# Shaping a nanobody against a DUF6894 family protein

The target, a DUF6894 family protein from Methylobacterium (possibly one domain of it): MRYYIDIEDRQRHSFDCEGIELPDLEAAKAEAIAVILDVCRDAFIGRMQDELTASVRDESGGMLFRAKLLLHKERLG

The starting nanobody: EVQLQASGGGLVQAGGSLRLSCAASRSIRTFKSMGWYRQAPGKQRELVASISSGGSTNYPDSVKGRFAISRDNAENTVYLQMNSLKPEDTAVYYCNTERHLGLDFWGQGTQVTVSS

Predicted starting complex, target first:
């Protein structure tokens, strides 16, 4: 089945127009998580972002899954 | 950051073939696309081939049918097979990544020289 994985932070959105063939929704969820984990070290450190969201859509545009990665930072002392 | 190492350039006679490699320092499976560009002296850098995460490829007319891009996710490497080479293919060839949210990186170039 074809799934579409969109990535966004607080300022930018990466809309997936092509999609990817995956065997099922569980594979699509795993892929979405893998993408935000790959992106997060550059986004959080290099761009000082603190939130990433991956969203999985089907061919009809239906939203099936969303994962959000949050970095909470706290100054002490 | 992603580091990219391009290799496989060299001197080849017209009509010959070369295979370029671009090895990434991290997994390429999740990148939006990877691509090859070239720049000849006095000319602007131009796209030569791209391949998306979904496997879709794109080529300009000047190389279509002669060049083929492929990727090996297990080796974190993208290849450019160049066949039927012509002197006008002489250039420095660069690989790049297009990652989500504009986190793109460029490799250093490899020289390809095609003699007549």
């Amino acid at each position: 089945m074809r799934y579409y994985i969109d990535i966004e932070d607080r300022q930018r959105h990466s809309f997936d127009c092509e999609g990817i063939e995956l065997p099922d929704l569980e594979a699509a969820k795993a892929e979405a998580i893998a993408v935000i984990l790959d992106v997060c070290r550059d986004a959080f450190i290099g761009r000082m972002q603190d939130e990433l969201t991956a969203s999985v859509r089907d061919e009809s545009g239906g939203m099936l899954f969303r994962a959000k990665l949050l970095l909470h930072k706290e100054r002490l002392g | 950051e992603v580091q990219l190492q391009a290799s496989g350039g060299g001197l080849v006679q017209a009509g010959g073939s070369l295979r370029l490699s671009c090895a990434a320092s991290r997994s390429i499976r999740t990148f939006k696309s990877m691509g090859w560009y070239r720049q000849a002296p006095g000319k602007q850098r131009e796209l030569v081939a791209s391949i998306s995460s979904g496997g879709s490829t794109n080529y300009p007319d000047s190389v279509k049918g002669r060049f083929a891009i492929s990727r090996d996710n297990a080796e974190n490497t993208v290849y450019l097979q160049m066949n039927s080479l012509k002197p006008e293919d002489t250039a420095v060839y660069y690989c790049n990544t297009e990652r989500h949210l504009g986190l793109d990186f460029w490799g250093q170039g490899t020289q390809v020289t095609v003699s007549s």

The site spans a helical face, where target A34, V35 and V39 lie among the acidic E31, D38 and D42, and strands bearing target I5, I7 and I20. Target loops add residues including R12, S14, D16, E18 and R47.

Numbering is sequential along each chain and follows no antibody scheme. Residues belong to the binder unless marked as the target's. All structures and binding effects here come from computation, not measurement. Each round starts from the best design so far, the current lead.

## CDR3 and the neighbouring CDR2

Round 1 makes H100F in CDR3, where histidine rests against target I7, S14 and V35. Is it tolerated without loss of predicted affinity?

Prediction: No, affinity is lost. The variant has no reliable modelled pose. Histidine's polar ring may offer something that phenylalanine lacks, though the contacts do not show what.

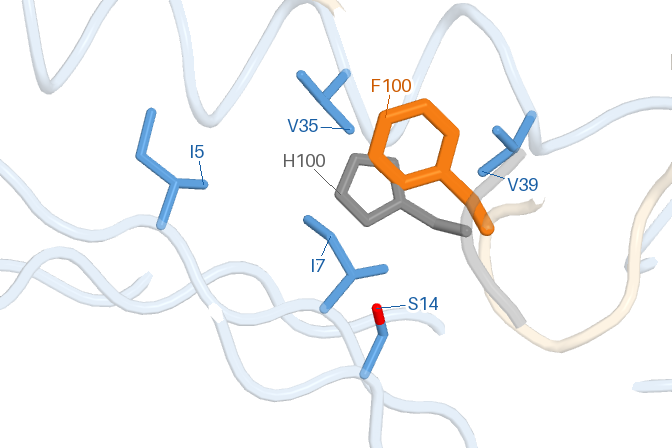
H100F beside target I5, I7, S14, V35 and V39, with the old side chain gray, the new one orange and target residues blue. Each close-up shows one of several predicted models, with close polar atoms joined by dashes; the text follows the consensus of the predictions, so the two can differ.

Round 2 makes L101S. This CDR3 leucine touches target I7, E8, D9, R12 and H13, and its backbone hydrogen-bonds to target R47. Is serine expected to undermine what the current lead does well?

Prediction: Yes, it undermines it. The binder cannot be placed with confidence, plausibly because small, polar serine covers too little of that surface.

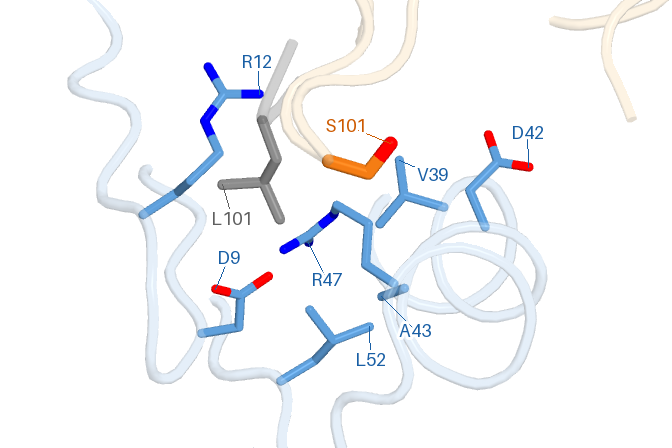
L101S among target D9, R12, V39, D42, A43, R47 and L52.

Round 3 makes S53T in CDR2, where serine only grazes target I20. In what direction, if any, does modelled binding move?

Prediction: It stays about level, and the lead is unchanged. Threonine also just brushes target I20, so an extra methyl group seems to add little.

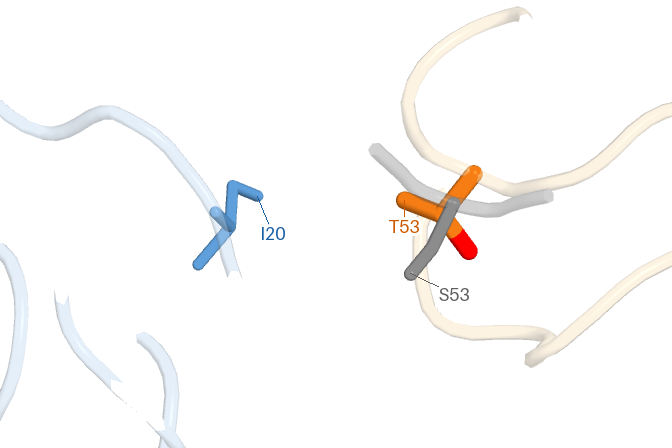
S53T next to target I20.

Round 4 makes R99Y. This CDR3 arginine forms salt bridges with target D38 and D42 and hydrogen-bonds to the backbone of target D38. Is tyrosine tolerated without loss of computed affinity?

Prediction: Yes, with affinity about unchanged, though it is not adopted. Tyrosine hydrogen-bonds to target D38 and lies against target D38 and V39, while the L101 backbone gains a bond to target R12. These gains may offset the losses, which include the salt bridges of R26 and R29.

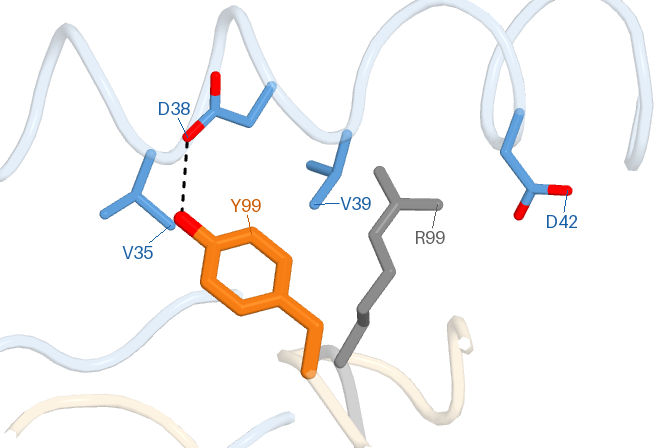
R99Y with target V35, D38, V39 and D42.

Round 5 makes L101I, again replacing the leucine that lies along target I7, E8, D9, R12 and H13. Is this expected to weaken the current lead?

Prediction: Yes, it weakens it. No dependable pose emerges. Isoleucine matches leucine in size and is also hydrophobic, which suggests that the position of the branch matters.

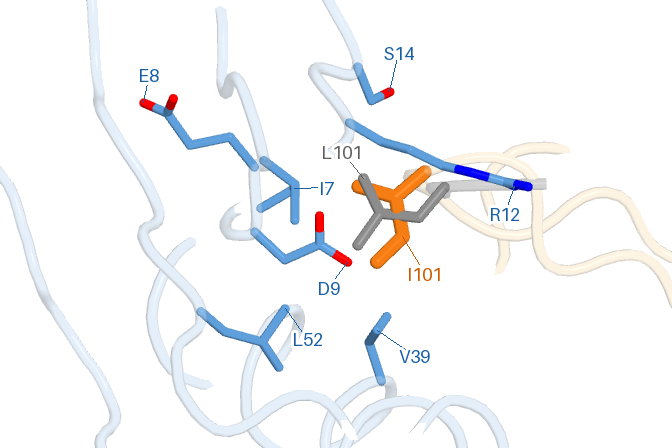
L101I among target I7, E8, D9, R12, S14, V39 and L52.

## CDR1 and the helical face

Round 6 combines R26L and F31G in CDR1 with L101T in CDR3. R26 forms a salt bridge with target D42 near the like-charged target R41, F31 skims target D38, and L101 covers the patch around target I7 and R12. Which way, if any, does computed binding go?

Prediction: Downward. The pose is uncertain, and no single substitution can be blamed, although L101T fits the earlier losses at that position.

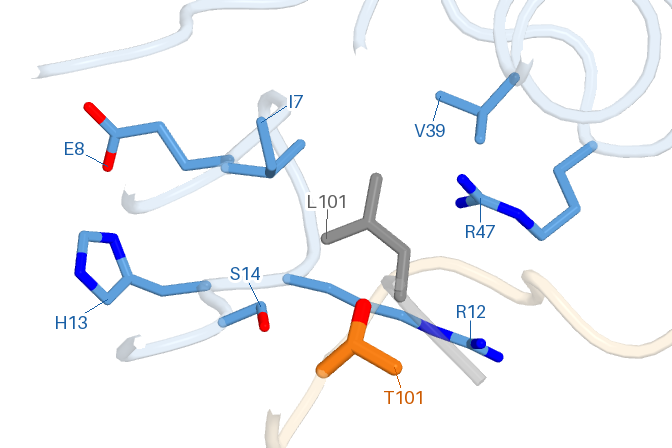
L101T with target I7, E8, R12, H13, S14, V39 and R47.

Round 7 makes R26P, replacing only the arginine paired with target D42. Is proline tolerated at no cost in modelled affinity?

Prediction: No, affinity falls. No convincing complex forms. Proline removes the charge and restricts the backbone, and either could unsettle CDR1.

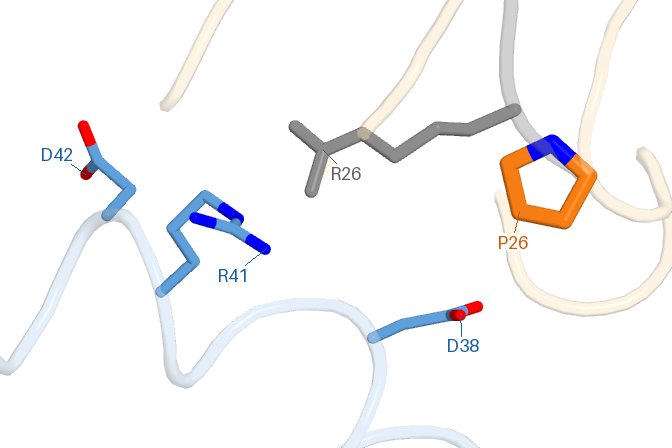
R26P near target D38, R41 and D42.

Round 8 makes K32T in CDR1, where lysine has no persistent contact with the target. Is this expected to undermine the current lead?

Prediction: Yes, it sets it back. The variant's placement is unresolved, and the contacts do not explain the loss.

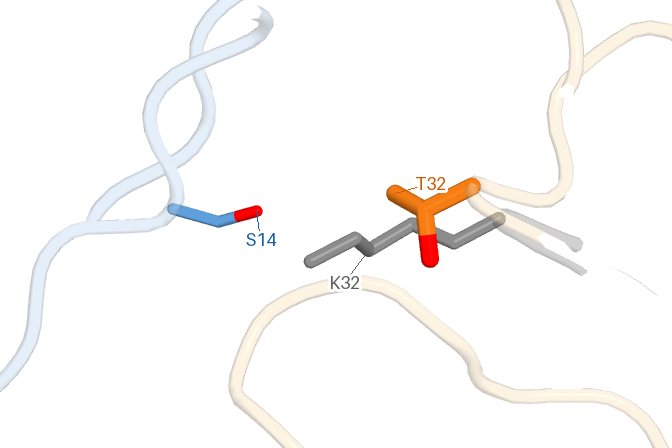
K32T near target S14.

Round 9 makes R26Y, exchanging the partner of target D42 for an aromatic residue. In what direction, if any, does predicted binding shift?

Prediction: Downward. There is no trustworthy pose. Since both tyrosine and proline fall short, arginine's charge or flexibility may matter, although round 4 loses this salt bridge at no net cost.

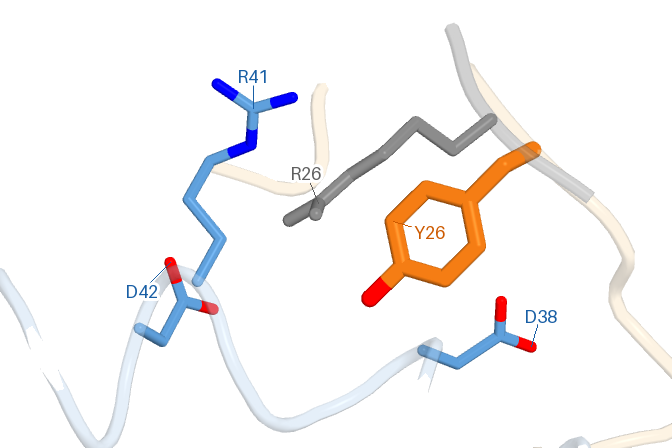
R26Y near target D38, R41 and D42.

Round 10 makes R29E in CDR1, where arginine forms a salt bridge with target E31. Is it tolerated with computed affinity intact?

Prediction: No, affinity drops, and the starting design remains the lead. The pose is unreliable, but repulsion between the new glutamate and target E31 is a likely cause.

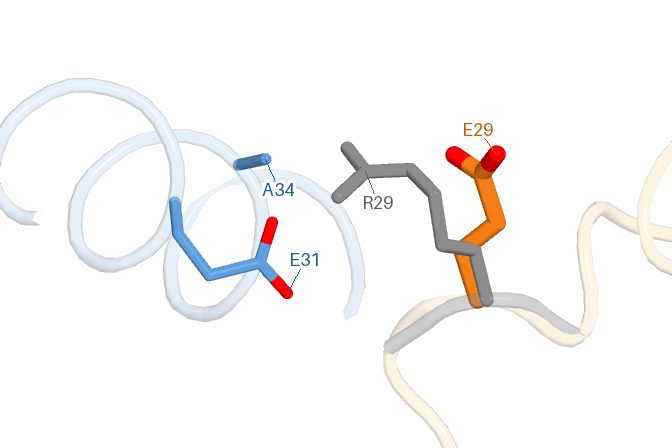
R29E, laid onto the earlier design's pose, beside target E31 and A34.

## Between the target's strands and helical face

Round 11 makes S53W, replacing the CDR2 serine that scarcely reaches target I20. Is this expected to undermine what the current lead does well?

Prediction: No, it builds on it and becomes the lead. Tryptophan settles against target I5, I20, E31 and V35 and hydrogen-bonds to target E31, while H100 loses contact with target S14. The large ring apparently reaches hydrophobic surface that serine and threonine cannot.

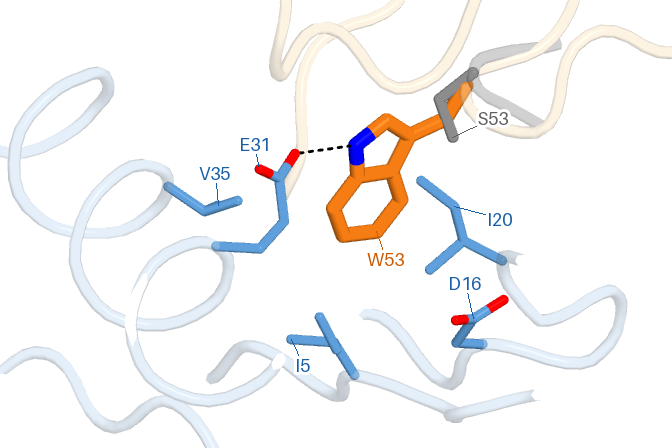
S53W among target I5, D16, I20, E31 and V35.

Round 12 combines R99H, H100W and G102F in CDR3. R99 pairs with target D38 and D42, H100 touches target I7 and V35, and the G102 backbone hydrogen-bonds to target R47. Which way, if any, does modelled binding move?

Prediction: Upward, and all three are carried forward. H99 touches and hydrogen-bonds to target D42. W100 sits against target I7, V35 and V39, with a backbone hydrogen bond to target S14, and F102 contacts target R12, D42, A43 and R47.

CDR1 adjusts too: S27 bonds to target D38 and R29 leans on target A34 and D38, while T30 leaves target A34 and V35. Broader aromatic packing probably helps, but the credit cannot be divided. W100 does suggest that bulk alone is not the trouble with H100F.

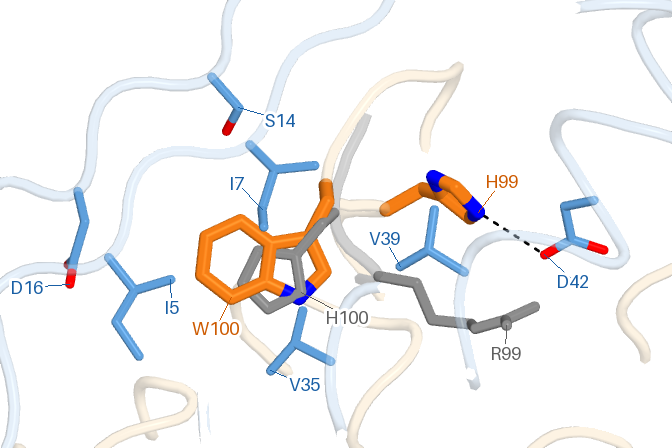
H100W and R99H with target I5, I7, S14, D16, V35, V39 and D42.

Round 13 makes W53S. In the current lead, this tryptophan contacts target I5, D16, I20 and E31, and its hydrogen bond now goes to target D16. Is serine tolerated without loss of predicted affinity?

Prediction: No, the loss is large, and W53 stays. Serine again only grazes target I20, and CDR1 slips back toward its earlier contacts. This single reversal suggests that the remodelled CDR3 cannot replace the tryptophan's packing.

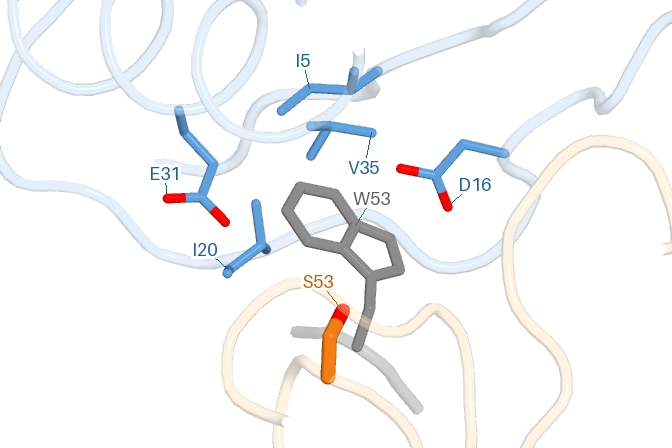
W53S among target I5, D16, I20, E31 and V35.

## The target's loops and the rim of the site

Round 14 combines R29S in CDR1 with L101V and L103W in CDR3. R29 pairs with target E31 and lies across target A34, V35 and D38. L101 touches target I7, E8, D9 and R12, and L103 brushes target R47. Is the combination expected to undermine the current lead?

Prediction: Yes, severely. W103 gains packing against target D42, A43 and R47, but S29 and V101 keep only glancing contacts, and W53 loses its bond to target D16. The shortened side chains may cost more than tryptophan adds, though none of these substitutions is tested alone.

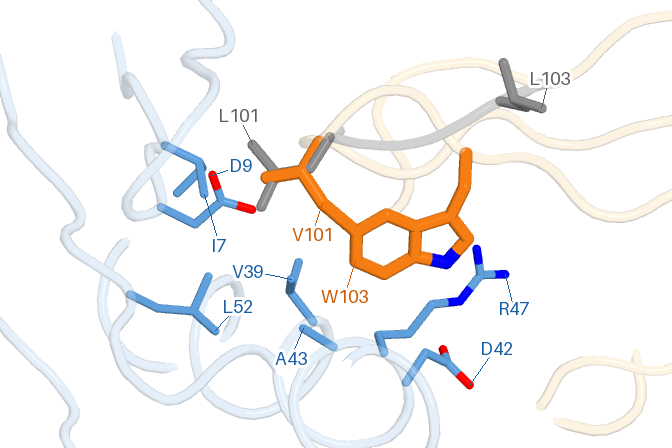
L101V and L103W with target I7, D9, V39, D42, A43, R47 and L52.

Round 15 makes L103D, replacing the leucine that lightly meets target R47. In what direction, if any, does computed binding move?

Prediction: Upward, and D103 joins the lead. Aspartate forms a salt bridge with target R47, probably turning a marginal contact into a useful charge pair.

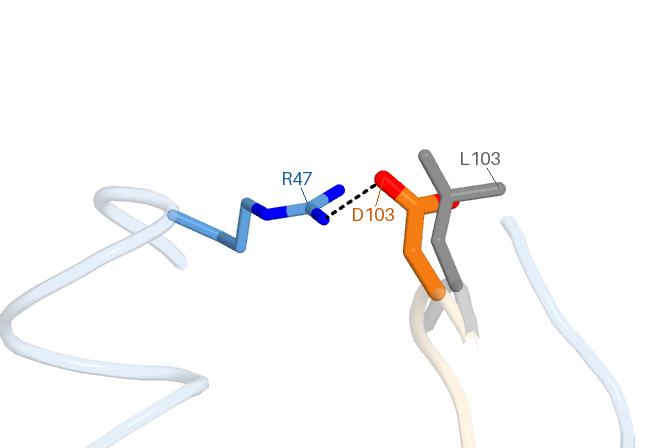
L103D beside target R47.

Round 16 makes K32W. In the current lead, this CDR1 lysine hydrogen-bonds to target S14 and the backbone of target F15. Is tryptophan tolerated without loss of modelled affinity?

Prediction: No, affinity is lost, so lysine stays. W32 rests on target D16 and E18, but the lysine's bonds vanish and W53 loses its hold on target D16. The new ring may compete with W53 for that surface.

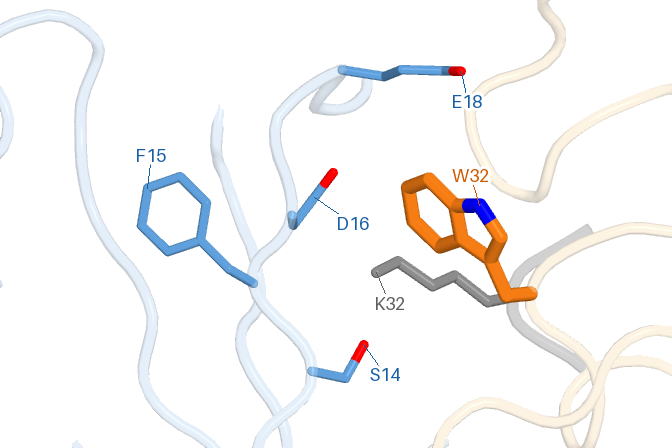
K32W with target S14, F15, D16 and E18.

## The whole interface

The best design comes from round 15 and carries S53W, R99H, H100W, G102F and L103D. It is predicted to bind far better than the start, through a confidently modelled interface.

Its sequence: EVQLQASGGGLVQAGGSLRLSCAASRSIRTFKSMGWYRQAPGKQRELVASISWGGSTNYPDSVKGRFAISRDNAENTVYLQMNSLKPEDTAVYYCNTEHWLFDDFWGQGTQVTVSS

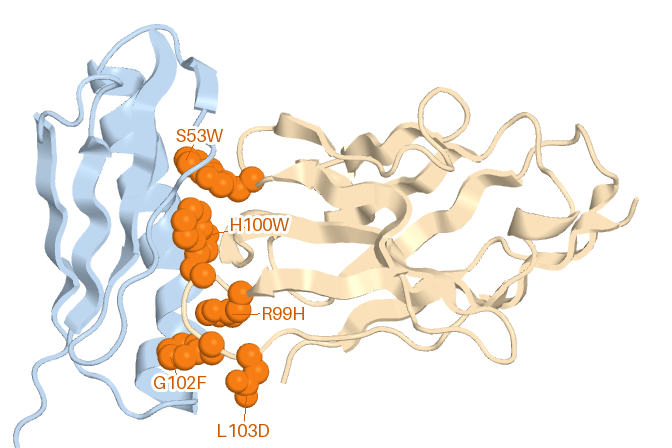
The final complex, with the target pale blue, the binder pale orange and side chains that differ from the start as orange spheres.

The predictions favor large rings over the target's hydrophobic surface. The clearest case is W53, which reaches target I5 and I20. In CDR3 they favor H99, W100 and F102 as a group, covering target I7, V35, V39, D42 and A43, along with leucine at 101 beside target I7 and R12.

Around this core they favor complementary polar side chains: R26 facing target D42, R29 facing target E31, D103 facing target R47, and K32 donating hydrogen bonds to target S14 and F15. They argue against a small residue at 53, serine or even isoleucine at 101, phenylalanine alone at 100, a negative charge at 29, and the replacements tried for R26 and K32.